The target is the TRAM domain of the ribosomal protein uS12 methylthiotransferase RimO from Bradyrhizobium sp.

Target sequence: KRKVGTRQQIIIDEVGPTVAKGRSKADAPEIDGAVYLSSRRPLRAGEIVTAKIERADEYDLHGTVAG

Starting nanobody, numbered sequentially along the chain: EVQLVESGGGLVQAGDSLRLSCTASGRLSDIFAIAWFRQAPGKEREFVSVIKLLGGRTDYADSVRGRFSISADSAKNTVYLQMNSLKPEDTAVYYCAVNYNFMPYSVRDEDEYDHWGQGTQVTVSS

The predicted pose of the binder on its target:
């Protein structure tokens, strides 16, 4: 996908044990798939993070939290 | 590591419904997605449905879309496949599989799935 390799601001919606699910701040709320992120630090729902987008599957983006 | 137990298979008539269950035990915290695949005699194993456990996104093969529904009950560590309007061509061994790969290329590709159940037979007679 065109977004792979970019850095995006991601709003965290839900935090699981090893990954978090969010959405791009730039996208409209009712459009597009989720962004799944790994992080070296704990994340909280509602937090905005910068993430590097590393991969896309059929529906969603996958990446890592920068910094 | 993870153990997957499928149940709910059986012999039914065309038009009937069945609900398959896949109960996971053991190492659960890393599971990204759980999918159902099926294999009919003499055919390749094919994707049926998938659910991503965080956020609940689902997907279905075109041949079952609108008839099958996948869901998860995290309190029971169980994923269900509700199969409605069954047809003889749905006859197959149904397998559940788990994906630990946080960054899959495709959730439909069986090669993305790390662990598999032993399967449950579904037979649909006309």
């Amino acid at each position: 996908k065109r977004k792979v390799g970019t850095r995006q601001q991601i709003i965290i919606d839900e935090v699981g044990p090893t990954v978090a699910k969010g959405r791009s701040k730039a996208d409209a709320p009712e459009i597009d798939g989720a962004v799944y992120l790994s992080s070296r630090r704990p994340l909280r729902a509602g937090e905005i993070v910068t993430a590097k987008i590393e991969r896309a599957d059929e529906y969603d983006l996958h990446g890592t939290v920068a910094g | 590591e993870v153990q997957l137990v499928e149940s709910g298979g059986g012999l039914v008539q065309a038009g009937d419904s069945l609900r398959l269950s896949c109960t996971a035990s053991g190492r659960l915290s890393d599971i990204f997605a759980i999918a159902w695949f099926r294999q009919a005699p003499g055919k390749e194993r094919e994707f049926v449905s998938v659910i991503k456990l965080l956020g609940g996104r689902t997907d279905y093969a075109d041949s079952v879309r609108g008839r099958f529904s996948i869901s998860a009950d995290s309190a029971k560590n169980t994923v269900y496949l509700q199969m409605n309007s069954l047809k003889p061509e749905d006859t197959a061994v149904y397998y559940c599989a788990v994906n630990y790969n946080f960054m899959p290329y495709s959730v439909r590709d069986e090669d993305e799935y790390d662990h598999w159940g032993q399967g449950t037979q579904v037979t649909v007679s006309s």

All structures and effects of substitutions described here are computed predictions, not measurements.

## Variant 1: P104->T

In the binder's CDR3, P104 rests against target H62. P104->T is predicted to make no difference to binding. Threonine only grazes target R55, A56, D57 and H62, which suggests that the proline ring is dispensable. The starting design remains the incumbent, the best so far.

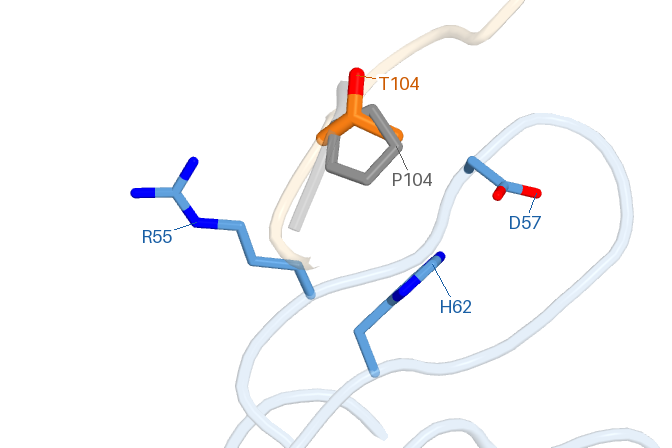
P104->T beside target R55, D57 and H62, with the old side chain gray, the new one orange and target residues blue. Here and below, any dashes link polar atoms that lie close in one sampled model; the description keeps to bonds found in a majority of the models.

## Variant 2: F102->Y

CDR3 residue F102 lies against target V19, Y36, L37 and S38, and makes a backbone hydrogen bond to H62. With F102->Y, the binder is predicted to bind equally well. Tyrosine keeps V19 and the backbone bond and adds a hydrogen bond to S38, but leaves Y36 and L37. Gain and loss may cancel, and F102 stays.

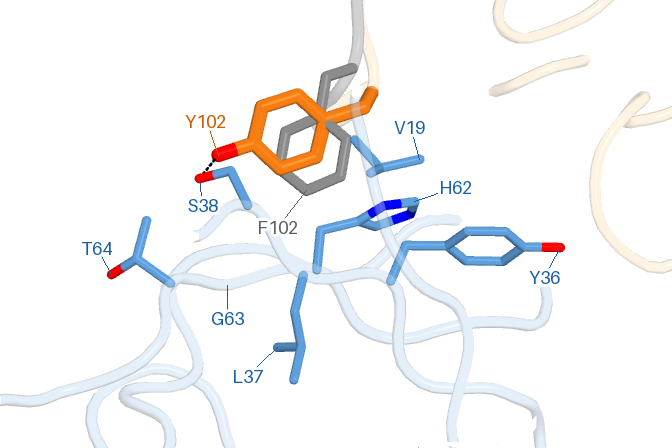
F102->Y among target V19, Y36, L37, S38 and H62.

## Variant 3: G55->A

The binder's G55, in CDR2, just brushes target E14 and K21. G55->A lowers the predicted affinity. The variant cannot be placed reliably on the target, so its contacts offer no explanation. The loop may need glycine's small size or its unusual backbone freedom.

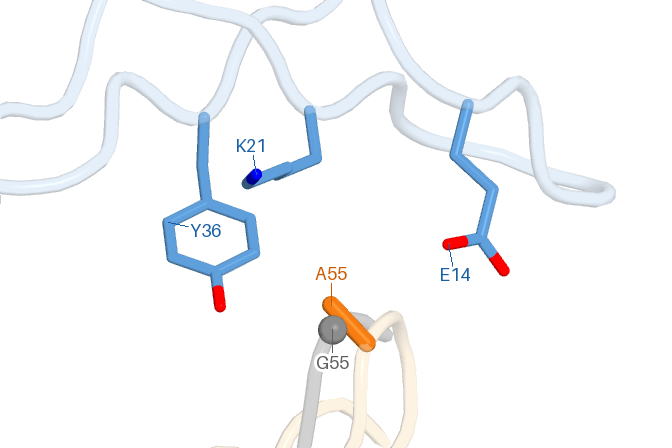
G55->A near target E14, K21 and Y36.

## Variant 4: G55->S

Serine puts a small polar group at the same glycine, beside target E14 and K21. Carrying G55->S, the binder is modelled as weaker than the incumbent. Again no reliable binding arrangement emerges. A hydroxyl apparently does not make up for losing glycine.

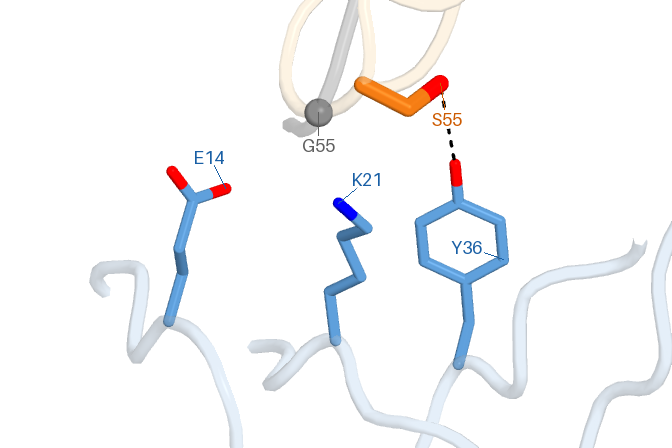
G55->S near target E14, K21 and Y36.

## Variant 5: Y105->S

In CDR3, Y105 leans on target R55 and hydrogen-bonds to it. Y105->S is expected to leave binding unchanged. Serine makes only glancing contact with target residues R55 through E58, and binder F102 slips off target Y36 and L37. The tyrosine therefore seems to contribute less than its contacts suggest, though it stays in the incumbent.

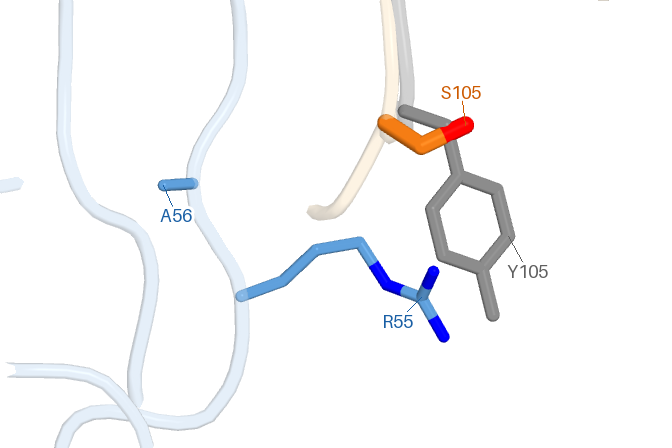
Y105->S beside target R55 and A56.

## Variant 6: G55->K

Lysine brings a long, positive side chain to binder G55, which sits at the edge of target E14 and K21. If G55->K is made, the binder is expected to bind worse. Lysine could in principle pair with E14, but the complex is too uncertain to interpret. Its resemblance to the alanine and serine results points to the loss of glycine as the cause.

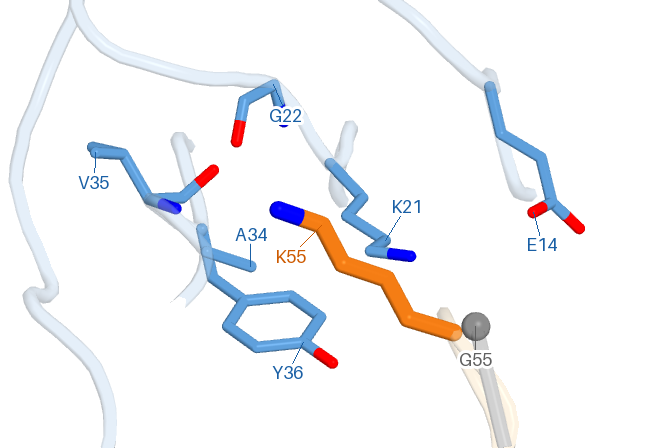
G55->K laid onto the earlier design's pose, near target E14, K21, A34 and Y36.

## Variant 7: D59->Y

The binder's D59, in CDR2, touches and hydrogen-bonds to the target's Y59. D59->Y raises the predicted affinity by a large margin, and this variant becomes the incumbent.

The new tyrosine lies against target Y59 and hydrogen-bonds to target D60. Its neighbors adjust: binder R57 moves from target Y59 to K21 and A34, binder V107 reaches target Y59, and binder L54 loses its contacts with target Y36. The target loop here is acidic, with D57, E58 and D60, so exchanging a negative charge for a neutral hydrogen-bond donor plausibly relieves repulsion.

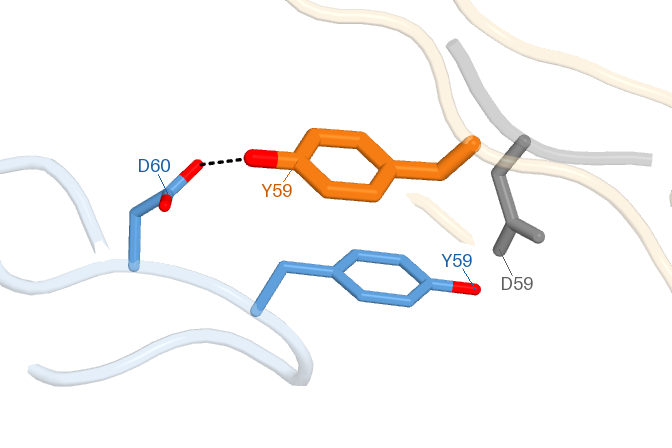
Binder D59->Y beside target Y59 and D60.

## Variant 8: R108->N

In the incumbent, CDR3 residue R108 contacts target E58 and Y59, with a backbone hydrogen bond to the first and another hydrogen bond to the second. Carrying R108->N, the binder is no different in predicted affinity. Asparagine preserves all these interactions, so arginine's length and charge appear unnecessary. R108 stays.

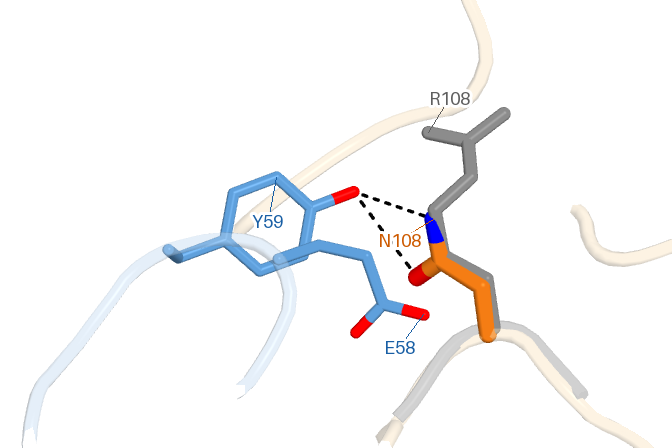
R108->N beside target E58 and Y59.

## Variant 9: Y59->P

The binder's Y59 rests on target Y59 and hydrogen-bonds to D60. Y59->P is predicted to impair binding. Proline still touches the target tyrosine but cannot bond to D60. Binder R57 leaves target K21 and A34, and binder L54 leaves G16, although binder G55 gains a backbone bond to target Y36. Proline's rigid backbone may distort this end of CDR2.

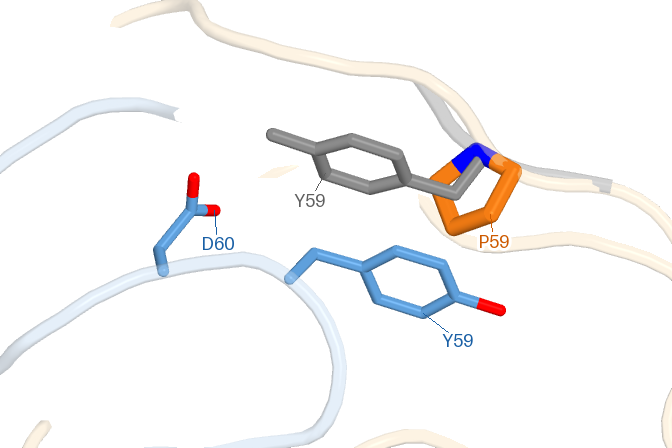
Binder Y59->P beside target Y59 and D60.

## Variant 10: L54->F

CDR2 residue L54 nestles among target E14, G16, V19, A20 and K21. With L54->F, the binder is predicted to bind worse. Phenylalanine keeps those partners and adds V15 and a backbone hydrogen bond to Y36, while binder R57 loses target K21. The contacts do not clearly explain the decline, though the larger ring may nudge the loop out of place. L54 is kept.

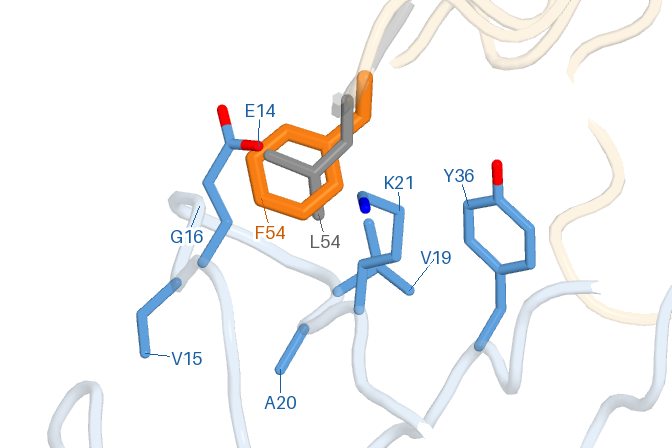
L54->F among target E14, V15, G16, V19, A20, K21 and Y36.

## Variant 11: F102->H

Binder F102 now touches target V19 and S38 and retains its backbone bond to H62. F102->H raises the predicted affinity, and the new incumbent carries D59->Y/F102->H.

Histidine keeps V19 and the backbone bond but trades S38 for T18, and binder D30 gains a hydrogen bond to T18 as well. Since tyrosine brought no benefit here, a smaller polar ring may be what suits the edge of this target loop.

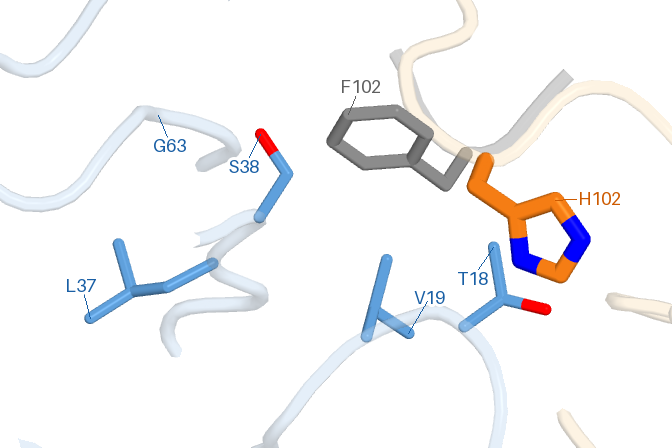
F102->H among target T18, V19, L37, S38 and G63.

## Variant 12: Y105->E

Binder Y105 still lies against target R55 and hydrogen-bonds to it. Carrying Y105->E, the binder is modelled as about as strong as the incumbent. Glutamate forms a salt bridge with R55, but such a pair may gain little over interacting with water. Together with the serine result, this suggests a tolerant position, and the incumbent is unchanged.

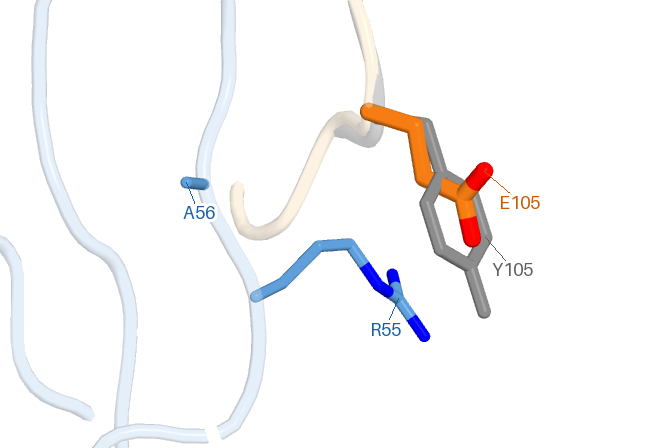
Y105->E beside target R55 and A56.

## Variant 13: Y59->I

In this incumbent, binder Y59 contacts both target Y59 and D60 and hydrogen-bonds to the latter. Y59->I is expected to impair binding severely.

Isoleucine touches only the target tyrosine. Binder R108 loses its backbone bond to target E58, D30 its bond to T18, and R57 its contact with A34. New contacts from binder L54 to target Y36 and binder R57 to D60 do not compensate. A branched, nonpolar side chain may fit poorly against this polar loop and disturb the neighboring CDR3.

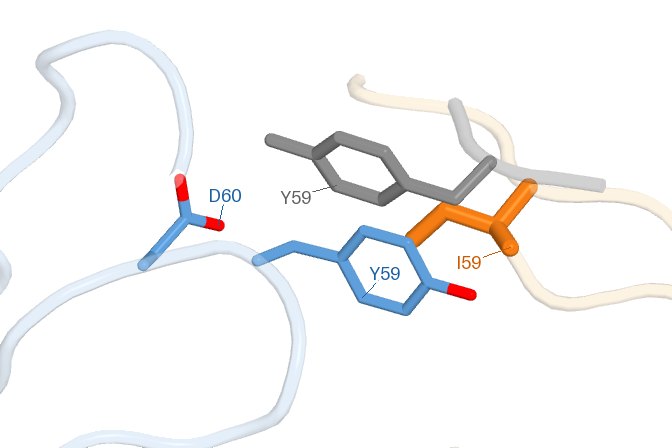
Binder Y59->I beside target Y59 and D60.

## Variant 14: P104->D

Binder P104 still rests on target H62. If P104->D is made, the binder is expected to bind worse. Aspartate forms a salt bridge with target R55, but the H62 contact goes, binder M103 stops lying against R55, and binder D30 and H102 both leave T18. Because threonine was tolerated earlier, the likelier problem is a negative charge near target D57, or a shift of the loop toward R55. Proline stays.

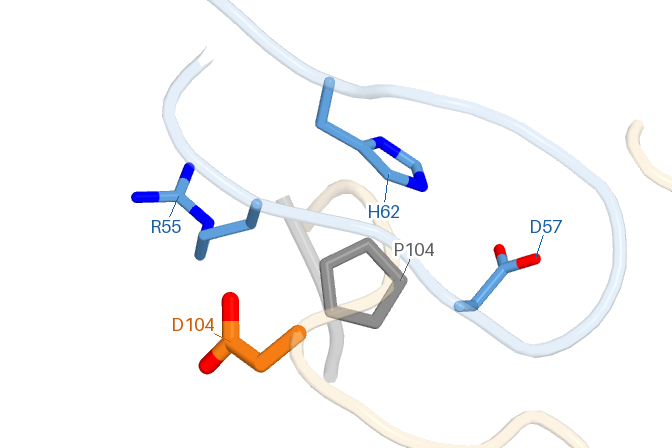
P104->D beside target R55, D57 and H62.

## Variant 15: Y59->N

Asparagine is a smaller polar replacement for binder Y59, which contacts target Y59 and bonds to D60. Y59->N leaves the predicted affinity about the same, and tyrosine is retained.

Asparagine touches only the target tyrosine. As with isoleucine, binder L54 bonds to target Y36, binder R57 settles against D60, and binder D30 loses T18, but here R108 keeps its backbone bond to E58. Neither the aromatic ring nor its bond to D60 seems essential. Asparagine resembles the original aspartate without the charge, which supports the idea that removing that charge mattered.

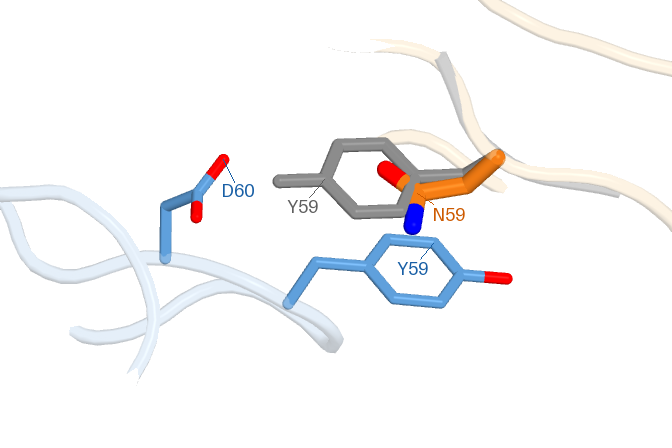
Binder Y59->N beside target Y59 and D60.

## Variant 16: G55->T

Threonine places a branched polar side chain at binder G55, which only skims target E14 and K21. Carrying G55->T, the binder is predicted to be weaker than the incumbent.

Threonine contacts target K21 and Y36 and hydrogen-bonds to Y36. However, binder L54 shifts from target E14 and G16 toward Y36, while binder R57 loses its salt bridge with D60 and sits close to the like-charged K21. A side chain here seems to displace CDR2, which could also account for the other substitutions of this glycine.

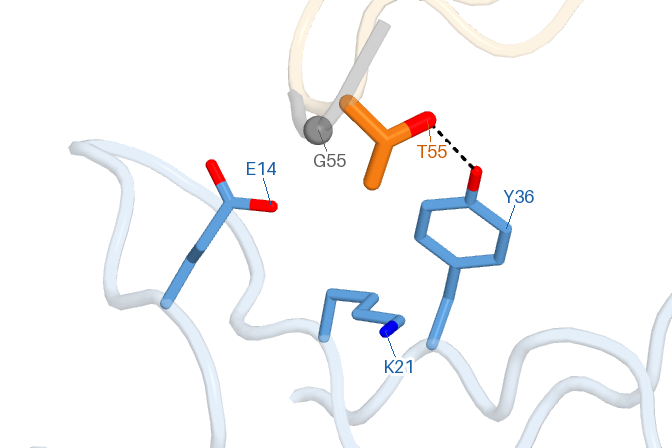
G55->T near target E14, K21 and Y36.

## Variant 17: R57->E

The binder's R57, in CDR2, forms a salt bridge with target D60 and lies against A34 and the positive K21. R57->E is predicted to improve binding, and it is carried forward.

Glutamate gives up D60 and A34 and forms a salt bridge with K21, while binder G55 gains a backbone hydrogen bond to that same lysine. The charge reversal likely turns a repulsion into an attraction. Target D60 still has a partner in binder K52.

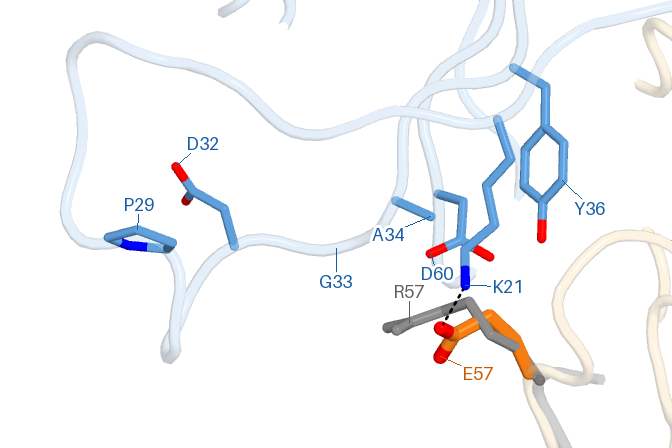
Binder R57->E among target K21, A34, Y36 and D60.

## What the target favors

The best design carries R57->E/D59->Y/F102->H. It is predicted to bind far better than the starting nanobody, and its interface is modelled with confidence.

Final sequence: EVQLVESGGGLVQAGDSLRLSCTASGRLSDIFAIAWFRQAPGKEREFVSVIKLLGGETYYADSVRGRFSISADSAKNTVYLQMNSLKPEDTAVYYCAVNYNHMPYSVRDEDEYDHWGQGTQVTVSS

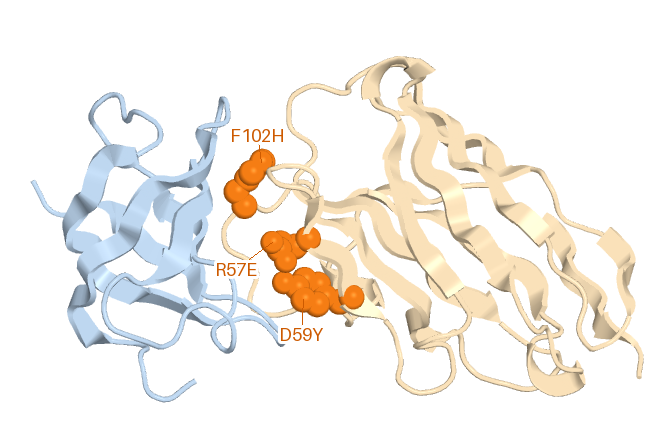
The final complex, with the target pale blue, the binder pale orange and side chains that differ from the start as orange spheres.

The predictions are most sensitive to CDR2. They favor leucine over phenylalanine at binder position 54, against the target's E14 to K21 stretch, followed by glycine at 55 and an acid at 57 to meet target K21. At binder position 59, facing target Y59 and D60, they favor a neutral polar residue such as tyrosine or asparagine. Binder K52 pairs with target D57 and D60, and binder F32 rests on target Y36 and H62, though neither was varied.

CDR3 holds on largely through backbone hydrogen bonds, from binder H102 to target H62, M103 to R55, and V107 and R108 to E58. Histidine is the favored ring at 102, beside target T18 and V19. Position 104 accepts threonine, 105 accepts serine or glutamate, and 108 accepts asparagine, all without predicted gain.

The predictions argue against replacing binder G55, against aspartate, proline and especially isoleucine at 59, and against aspartate at 104. A new salt bridge is not enough in itself: those to target R55 bring no predicted benefit, whereas the one to K21, which also removes a neighboring like charge, does.